The target was a DUF192 domain-containing protein from Rhodobacterales: MSLKGDWGQADFSVEIADEPDERSLGLMNRPEMPQQAGMLFIYERPQSVSFWMRNTLIPLDMIFIDEDGQVQKVHENAVPLDETPIFGGADILAVLEINGGLASKLGIAEGTLVRHQDLPQDSAAWACE

The starting binder was a nanobody of 119 residues: EVQLVESGGGVVQPGGSLRLSCAASGSTLRMAFVYWYRQAAGIERELIATINWRGIITYVDSVKGRFTISRDNSENTMYLQMNSLRAEDTGLYYCAALFDGGRYLLLYWGQGTLVTVSS

Modelled complex:
Amino acid sequence: MSLKGDWGQADFSVEIADEPDERSLGLMNRPEMPQQAGMLFIYERPQSVSFWMRNTLIPLDMIFIDEDGQVQKVHENAVPLDETPIFGGADILAVLEINGGLASKLGIAEGTLVRHQDLPQDSAAWACE
Amino acid sequence: EVQLVESGGGVVQPGGSLRLSCAASGSTLRMAFVYWYRQAAGIERELIATINWRGIITYVDSVKGRFTISRDNSENTMYLQMNSLRAEDTGLYYCAALFDGGRYLLLYWGQGTLVTVSS
């Protein structure tokens, strides 16, 4: 999975959560995640998505992505076990979770373009070749 | 499919009371975050009351002491009891809910129910 913007480009090795059971479980109960790893949640259609840190043991950055592959919101350093909802947006197709603090270190911000083969390619701002 | 349906709106005199309902289907409100919003003409939608998934309730100052959230688990319905109504309470009242999907929550809105407080 690749991200690019005015800040540069970054690549992550992602697990895919594109079925209800996978999305429901996510990164729950994981004691750690490799620095360049992440999880990409993909919905069947754009939705009004919020996340929370229920049963989630590591700090995460949450990157909310619309159906065009554009980042709409970055929530940095979500607190482990915090059950306060984090609103991502009204038309979110996918969410990337990475280790907390990486988005800030890399400069990942709203308007960042993302590329992955499992995202819609016909409407993509940055399509796979 | 998850749906929210508000009802109970109507016309009432100042000082009167109404009870709004927010009935859910397709998921349970028991473990949801529930929000009541209102929208007066020419004003942006305003959050007025919340209940979180643990049952902790909050109200904005303008309705505190006058409005009460309650729940009927057997009907999968949340209520907003509105007492001591004022002209400024006139507006379209919306229920919204975040339903539990494990790591994420999905937001749904009702269509709204109209409350008119007129002297």

Every structure and binding outcome described here came from computation, not experiment. Residues are numbered sequentially along each chain, without an antibody numbering scheme.

The site comprised the target's Gln47 to Thr56 stretch, a helix bearing Arg23 and Ser24, and nearby residues including Pro85 and Glu97. The binder's CDR3 ran alongside that stretch, its Arg103, Leu105 and Leu107 pairing backbone to backbone with target Trp52, Ser50 and Ser48, respectively. CDR1 and CDR2 approached target Trp52, Glu83 and Pro85. Each design was made from the best sequence so far, called the parent sequence.

The first replacement was R103S. In CDR3, Arg103 lay against target Met28, Phe51 and Thr56, hydrogen-bonded to Ser24, Trp52 and Thr56, and formed a salt bridge with Glu97. The variant's predicted affinity decreased sharply, and no reliable complex emerged. Serine probably lacked both the reach and the charge to stand in for arginine.

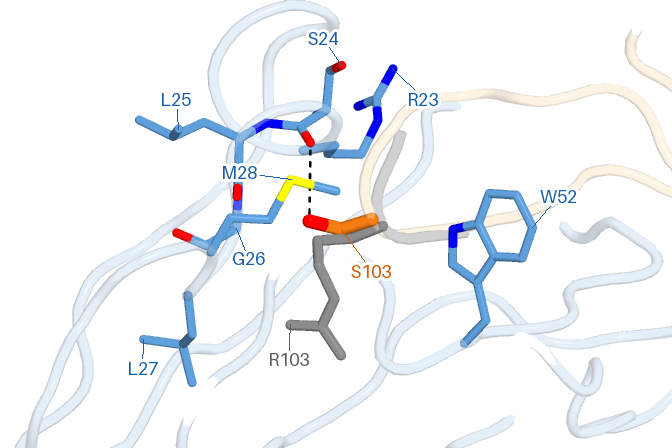
R103S, with the old side chain in gray, the new one in orange, and target residues including Ser24, Met28 and Trp52 in blue. The close-ups each come from a single predicted structure, whose polar contacts are dashed; the description keeps to bonds found in a majority of the models.

D100V replaced a CDR3 aspartate that formed a salt bridge with target Arg54. The result was a tighter predicted binder than the parent sequence. Val100 gave up the ion pair and rested against target Trp52, while binder Leu105 gained contact with target Phe51. Covering the indole may have been worth more than a salt bridge, whose partners must shed water to meet. D100V was carried forward.

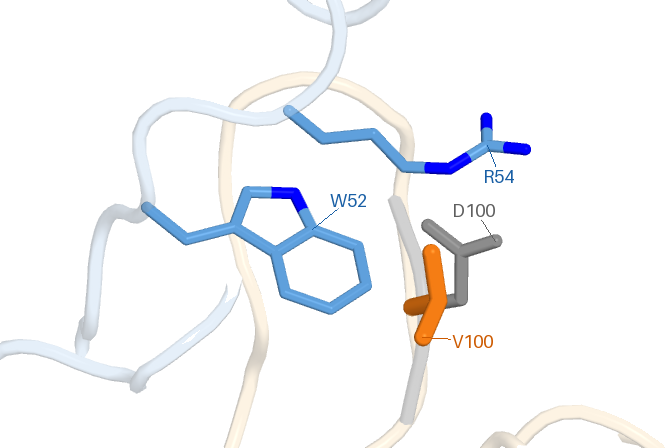
D100V beside target Trp52 and Arg54.

G101N+L105W+L107F also altered CDR3. Gly101 and Leu107 had made backbone hydrogen bonds to target Ser24 and Ser48, respectively, while Leu105 sat among Ser50, Phe51, Trp52 and Pro85. Carrying these replacements, the binder was predicted to bind far worse. The backbone pairing survived, but Asn101 only grazed Ser24 and Trp105 lost Phe51. Binder Phe33, Trp53 and Leu98 also lost contacts, although Tyr104 gained some. Larger side chains may have shifted the loops, but no single replacement could be blamed.

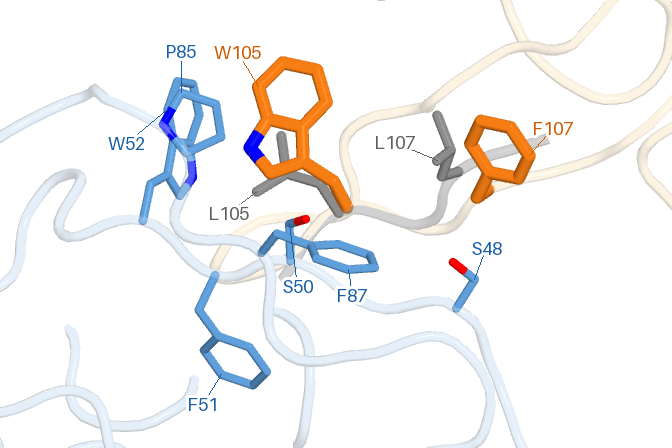
L105W and L107F with target Ser48, Ser50, Phe51, Trp52 and Pro85.

G102Y put a ring on a CDR3 glycine whose backbone hydrogen-bonded to target Trp52. This form was modelled to grip the target much less tightly, and its placement was uncertain. The loop plausibly needed glycine's small size or backbone freedom here.

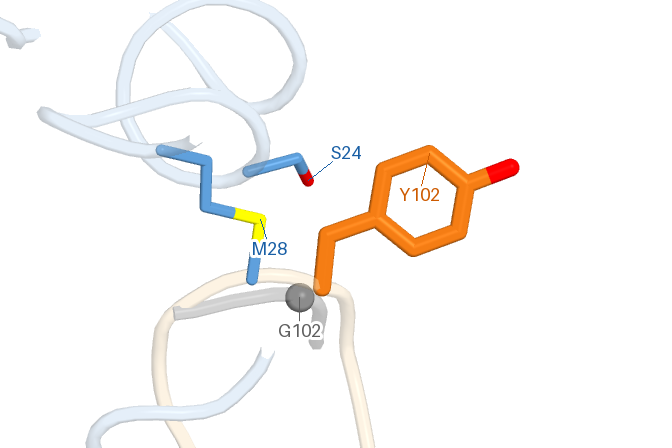
G102Y near target Ser24 and Met28.

F33I+G101A+L105G changed CDR1's Phe33, which leaned on target Trp52 and Pro85, along with the glycine bonded to target Ser24 and the leucine beside target Phe51. When these entered the parent sequence, computed binding declined. Ala101 and Gly105 kept their backbone hydrogen bonds, but the leucine's packing vanished, Ile33 made no lasting contact, and binder Trp53 lost its packing too. Reduced nonpolar contact was a likely cause, though the replacements' effects could not be separated.

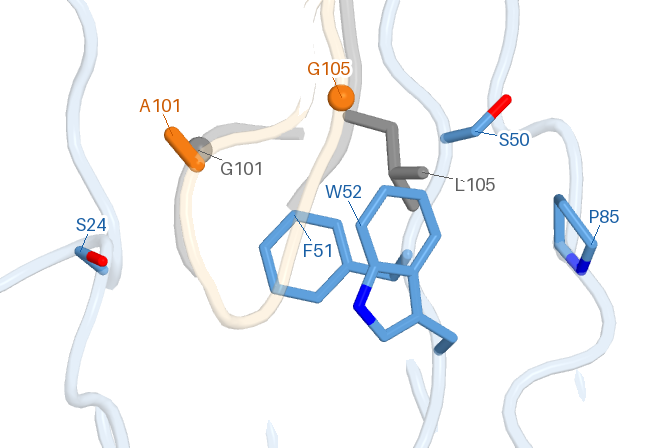
L105G and G101A with target Ser24, Ser50, Phe51, Trp52 and Pro85.

R54Y replaced a CDR2 arginine that formed a salt bridge with target Glu83. Predicted affinity was roughly maintained, and the parent sequence was kept. Tyr54 hydrogen-bonded to the same glutamate, while binder Trp53 ceased to touch it. A positive charge appeared dispensable here.

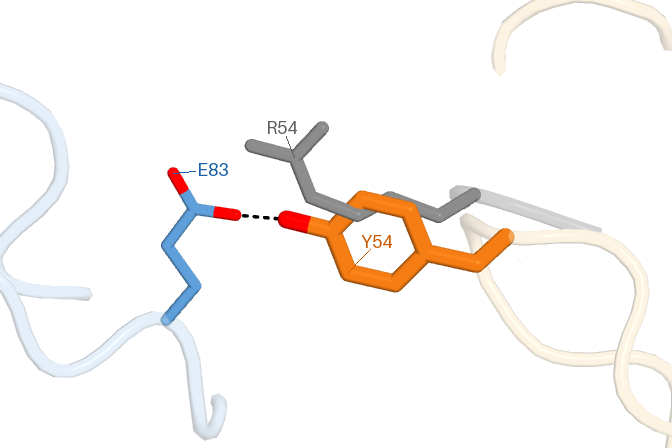
R54Y beside target Glu83.

G102F+Y104M+L105M changed the glycine bonded to target Trp52, the tyrosine lying against target Arg23, Tyr43 and Phe51, and the leucine covering target Ser50 to Trp52 and Pro85. The resulting design was a far looser predicted binder, with no dependable bound arrangement. Losing Gly102 might have sufficed, as G102Y suggested, so the methionines could not be judged individually.

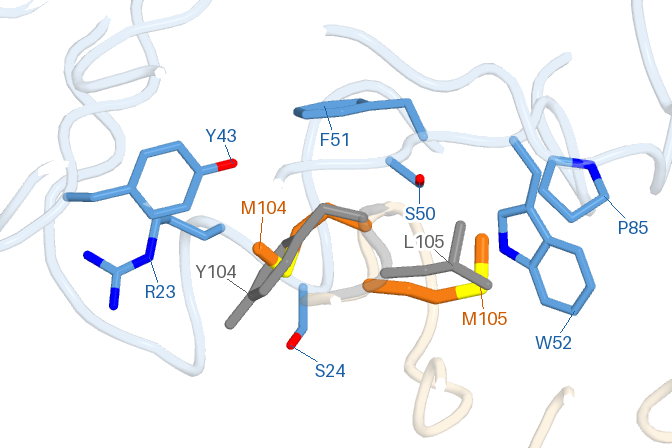
L105M and Y104M among target residues including Arg23, Tyr43, Phe51 and Trp52.

F33Y added a hydroxyl to the CDR1 ring that touched target Trp52 and Pro85. With it, the binder was expected to bind worse than the parent sequence. Tyr33 merely brushed Trp52 and lost Pro85, and binder Trp53 parted from target Arg54. This nonpolar patch seemed to accommodate the longer, more polar side chain poorly.

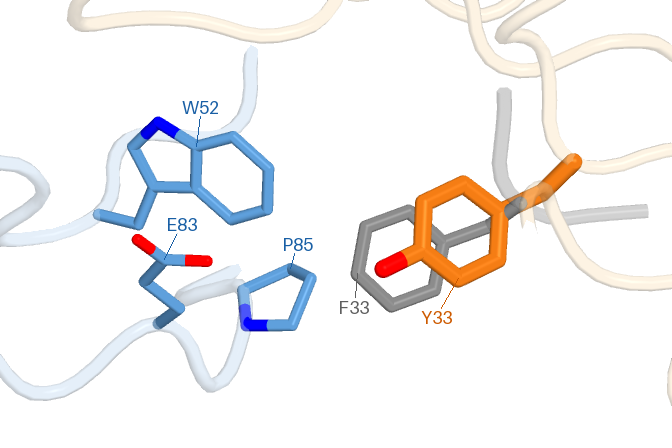
F33Y with target Trp52, Glu83 and Pro85.

N52D+R54G+R103S changed CDR2's Asn52, which had no persistent target contact, and the binder arginines paired with target Glu83 and Glu97. This form's modelled grip was much weaker, and the complex could not be placed with confidence. R103S had been similarly damaging alone and could account for the loss, leaving the CDR2 replacements' contribution unknown.

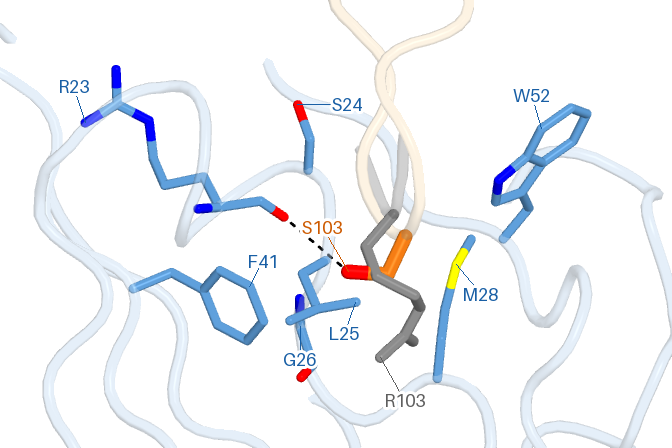
R103S with target residues including Ser24, Met28, Phe41 and Trp52.

W53L shrank a CDR2 tryptophan that spanned target Trp52, Arg54 and Glu83. On its introduction, predicted binding held about steady, and the parent sequence stayed unchanged. Leu53 touched only Trp52, suggesting that the larger ring's other contacts added little.

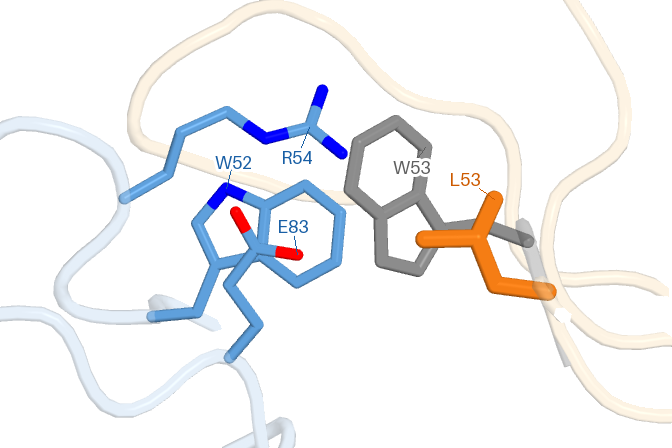
W53L beside target Trp52, Arg54 and Glu83.

L105T changed only the CDR3 leucine that paired with target Ser50 and nestled against Phe51, Trp52 and Pro85. The variant's computed affinity fell steeply, and no trustworthy binding geometry was found. Threonine, shorter, polar and branched near the backbone, probably could not cover this hydrophobic surface as leucine did.

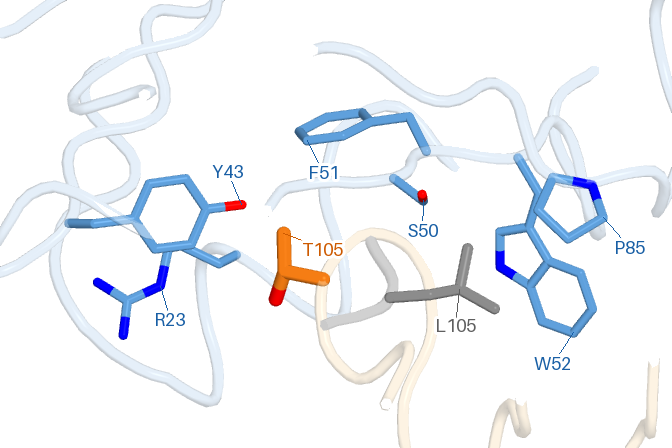
L105T with target residues including Ser50, Phe51, Trp52 and Pro85.

G101L replaced the CDR3 glycine whose backbone hydrogen-bonded to target Ser24. This design was predicted to be a tighter binder than the parent sequence. Leu101 lost that bond and only skimmed Ser24, while binder Arg103 gained packing against the serine. The loop may have settled differently, but the contacts did not clearly explain the gain. G101L joined D100V in the parent sequence.

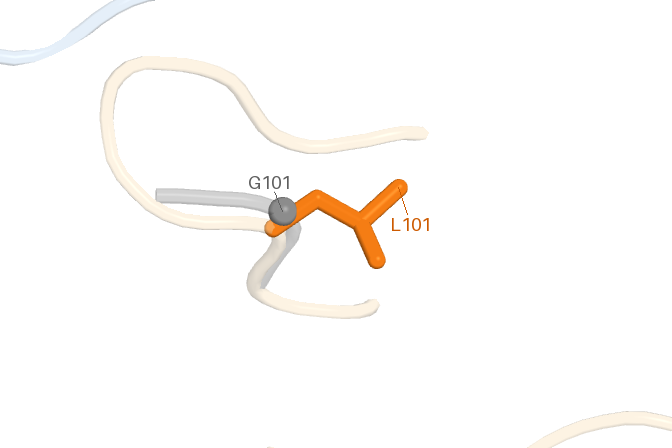
G101L, with no target residue near enough to be drawn.

M31R replaced a CDR1 methionine in glancing contact with target Arg54. Carrying it, the binder was modelled to bind much like the parent sequence, which was retained. Arg31 found no regular partner, consistent with a peripheral position.

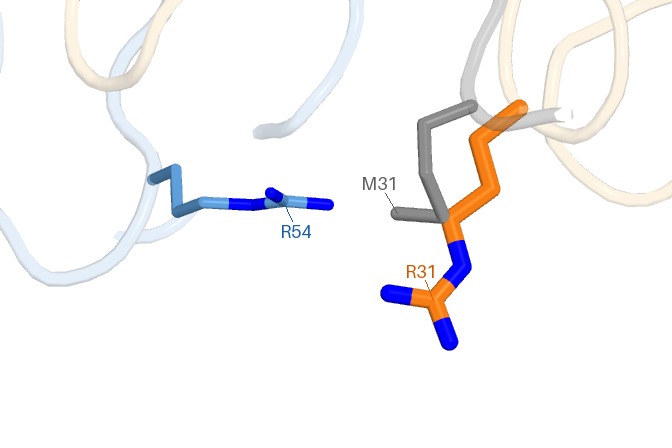
M31R near target Arg54.

T28D+M31R+W53L combined a replacement of CDR1's Thr28, which had no sustained target contact, with those of Met31, near target Arg54, and Trp53, against target Trp52, Arg54 and Glu83. This form was predicted to grip more tightly and became the parent sequence. Neither Asp28 nor Arg31 engaged the target steadily, Leu53 kept only Trp52, and binder Arg54 lost its salt bridge to Glu83. These contacts did not explain the improvement. M31R and W53L had each been about neutral and T28D was never tried alone, so the credit belonged to the combination.

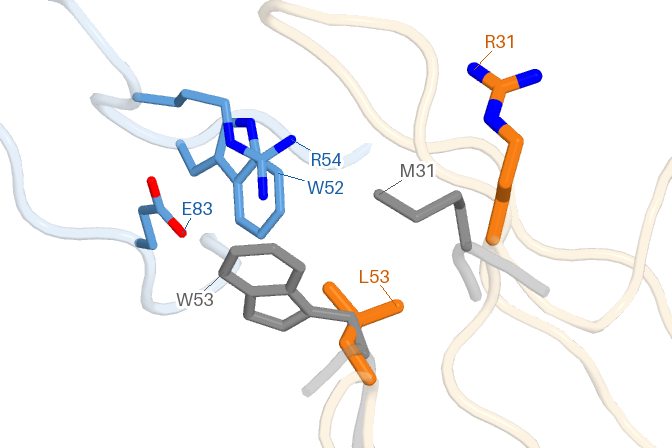
W53L and M31R with target Trp52, Arg54 and Glu83.

G102Y was then tried in this parent sequence, where Gly102 still hydrogen-bonded to target Trp52. Once it was introduced, predicted binding declined greatly. This time the complex was interpretable: Tyr102 kept the backbone bond and touched target Ser24, but binder Arg103 lost its packing against target Thr56. The ring may have strained the loop and disturbed the neighbouring arginine.

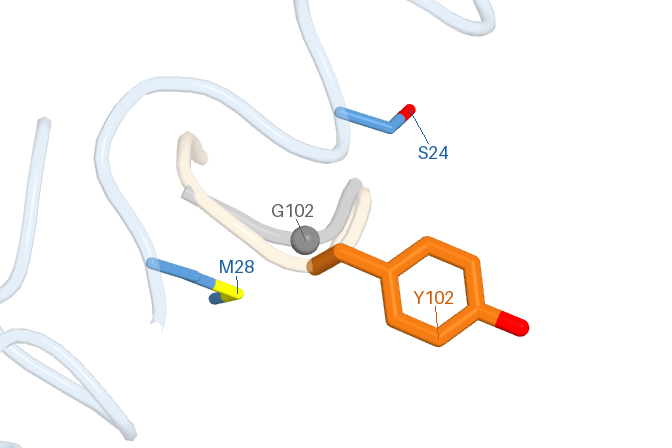
G102Y alongside target Ser24 and Met28.

The best design carried T28D+M31R+W53L+D100V+G101L and was predicted to bind far better than the starting nanobody, through a confidently modelled interface: EVQLVESGGGVVQPGGSLRLSCAASGSDLRRAFVYWYRQAAGIERELIATINLRGIITYVDSVKGRFTISRDNSENTMYLQMNSLRAEDTGLYYCAALFVLGRYLLLYWGQGTLVTVSS

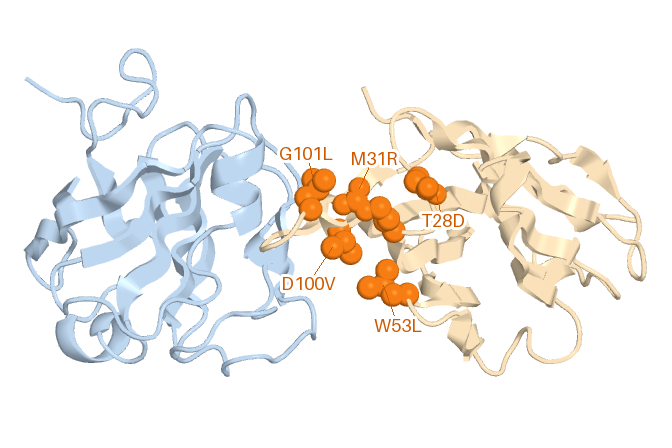
The final complex, with the target in pale blue, the binder in pale orange, and side chains that differ from the start as orange spheres.

The predictions favored a binder whose CDR3 paired its backbone with target Ser48, Ser50 and Trp52. Within that loop, they favored glycine at 102, a long cationic arginine at 103 reaching target Glu97, and leucine at 105 against target Phe51, Trp52 and Pro85. Binder Leu98, Tyr104, Leu106 and Leu107 completed this surface, though none was varied alone. Around target Trp52, nonpolar side chains were preferred: phenylalanine at binder position 33, valine at 100, and either leucine or tryptophan at 53. Leucine was favored at binder position 101 despite scant contact, while positions 31 and 54 tolerated a change of charge. The replacements to avoid were an aromatic ring at 102, a short polar side chain at 103 or 105, and an added hydroxyl at 33.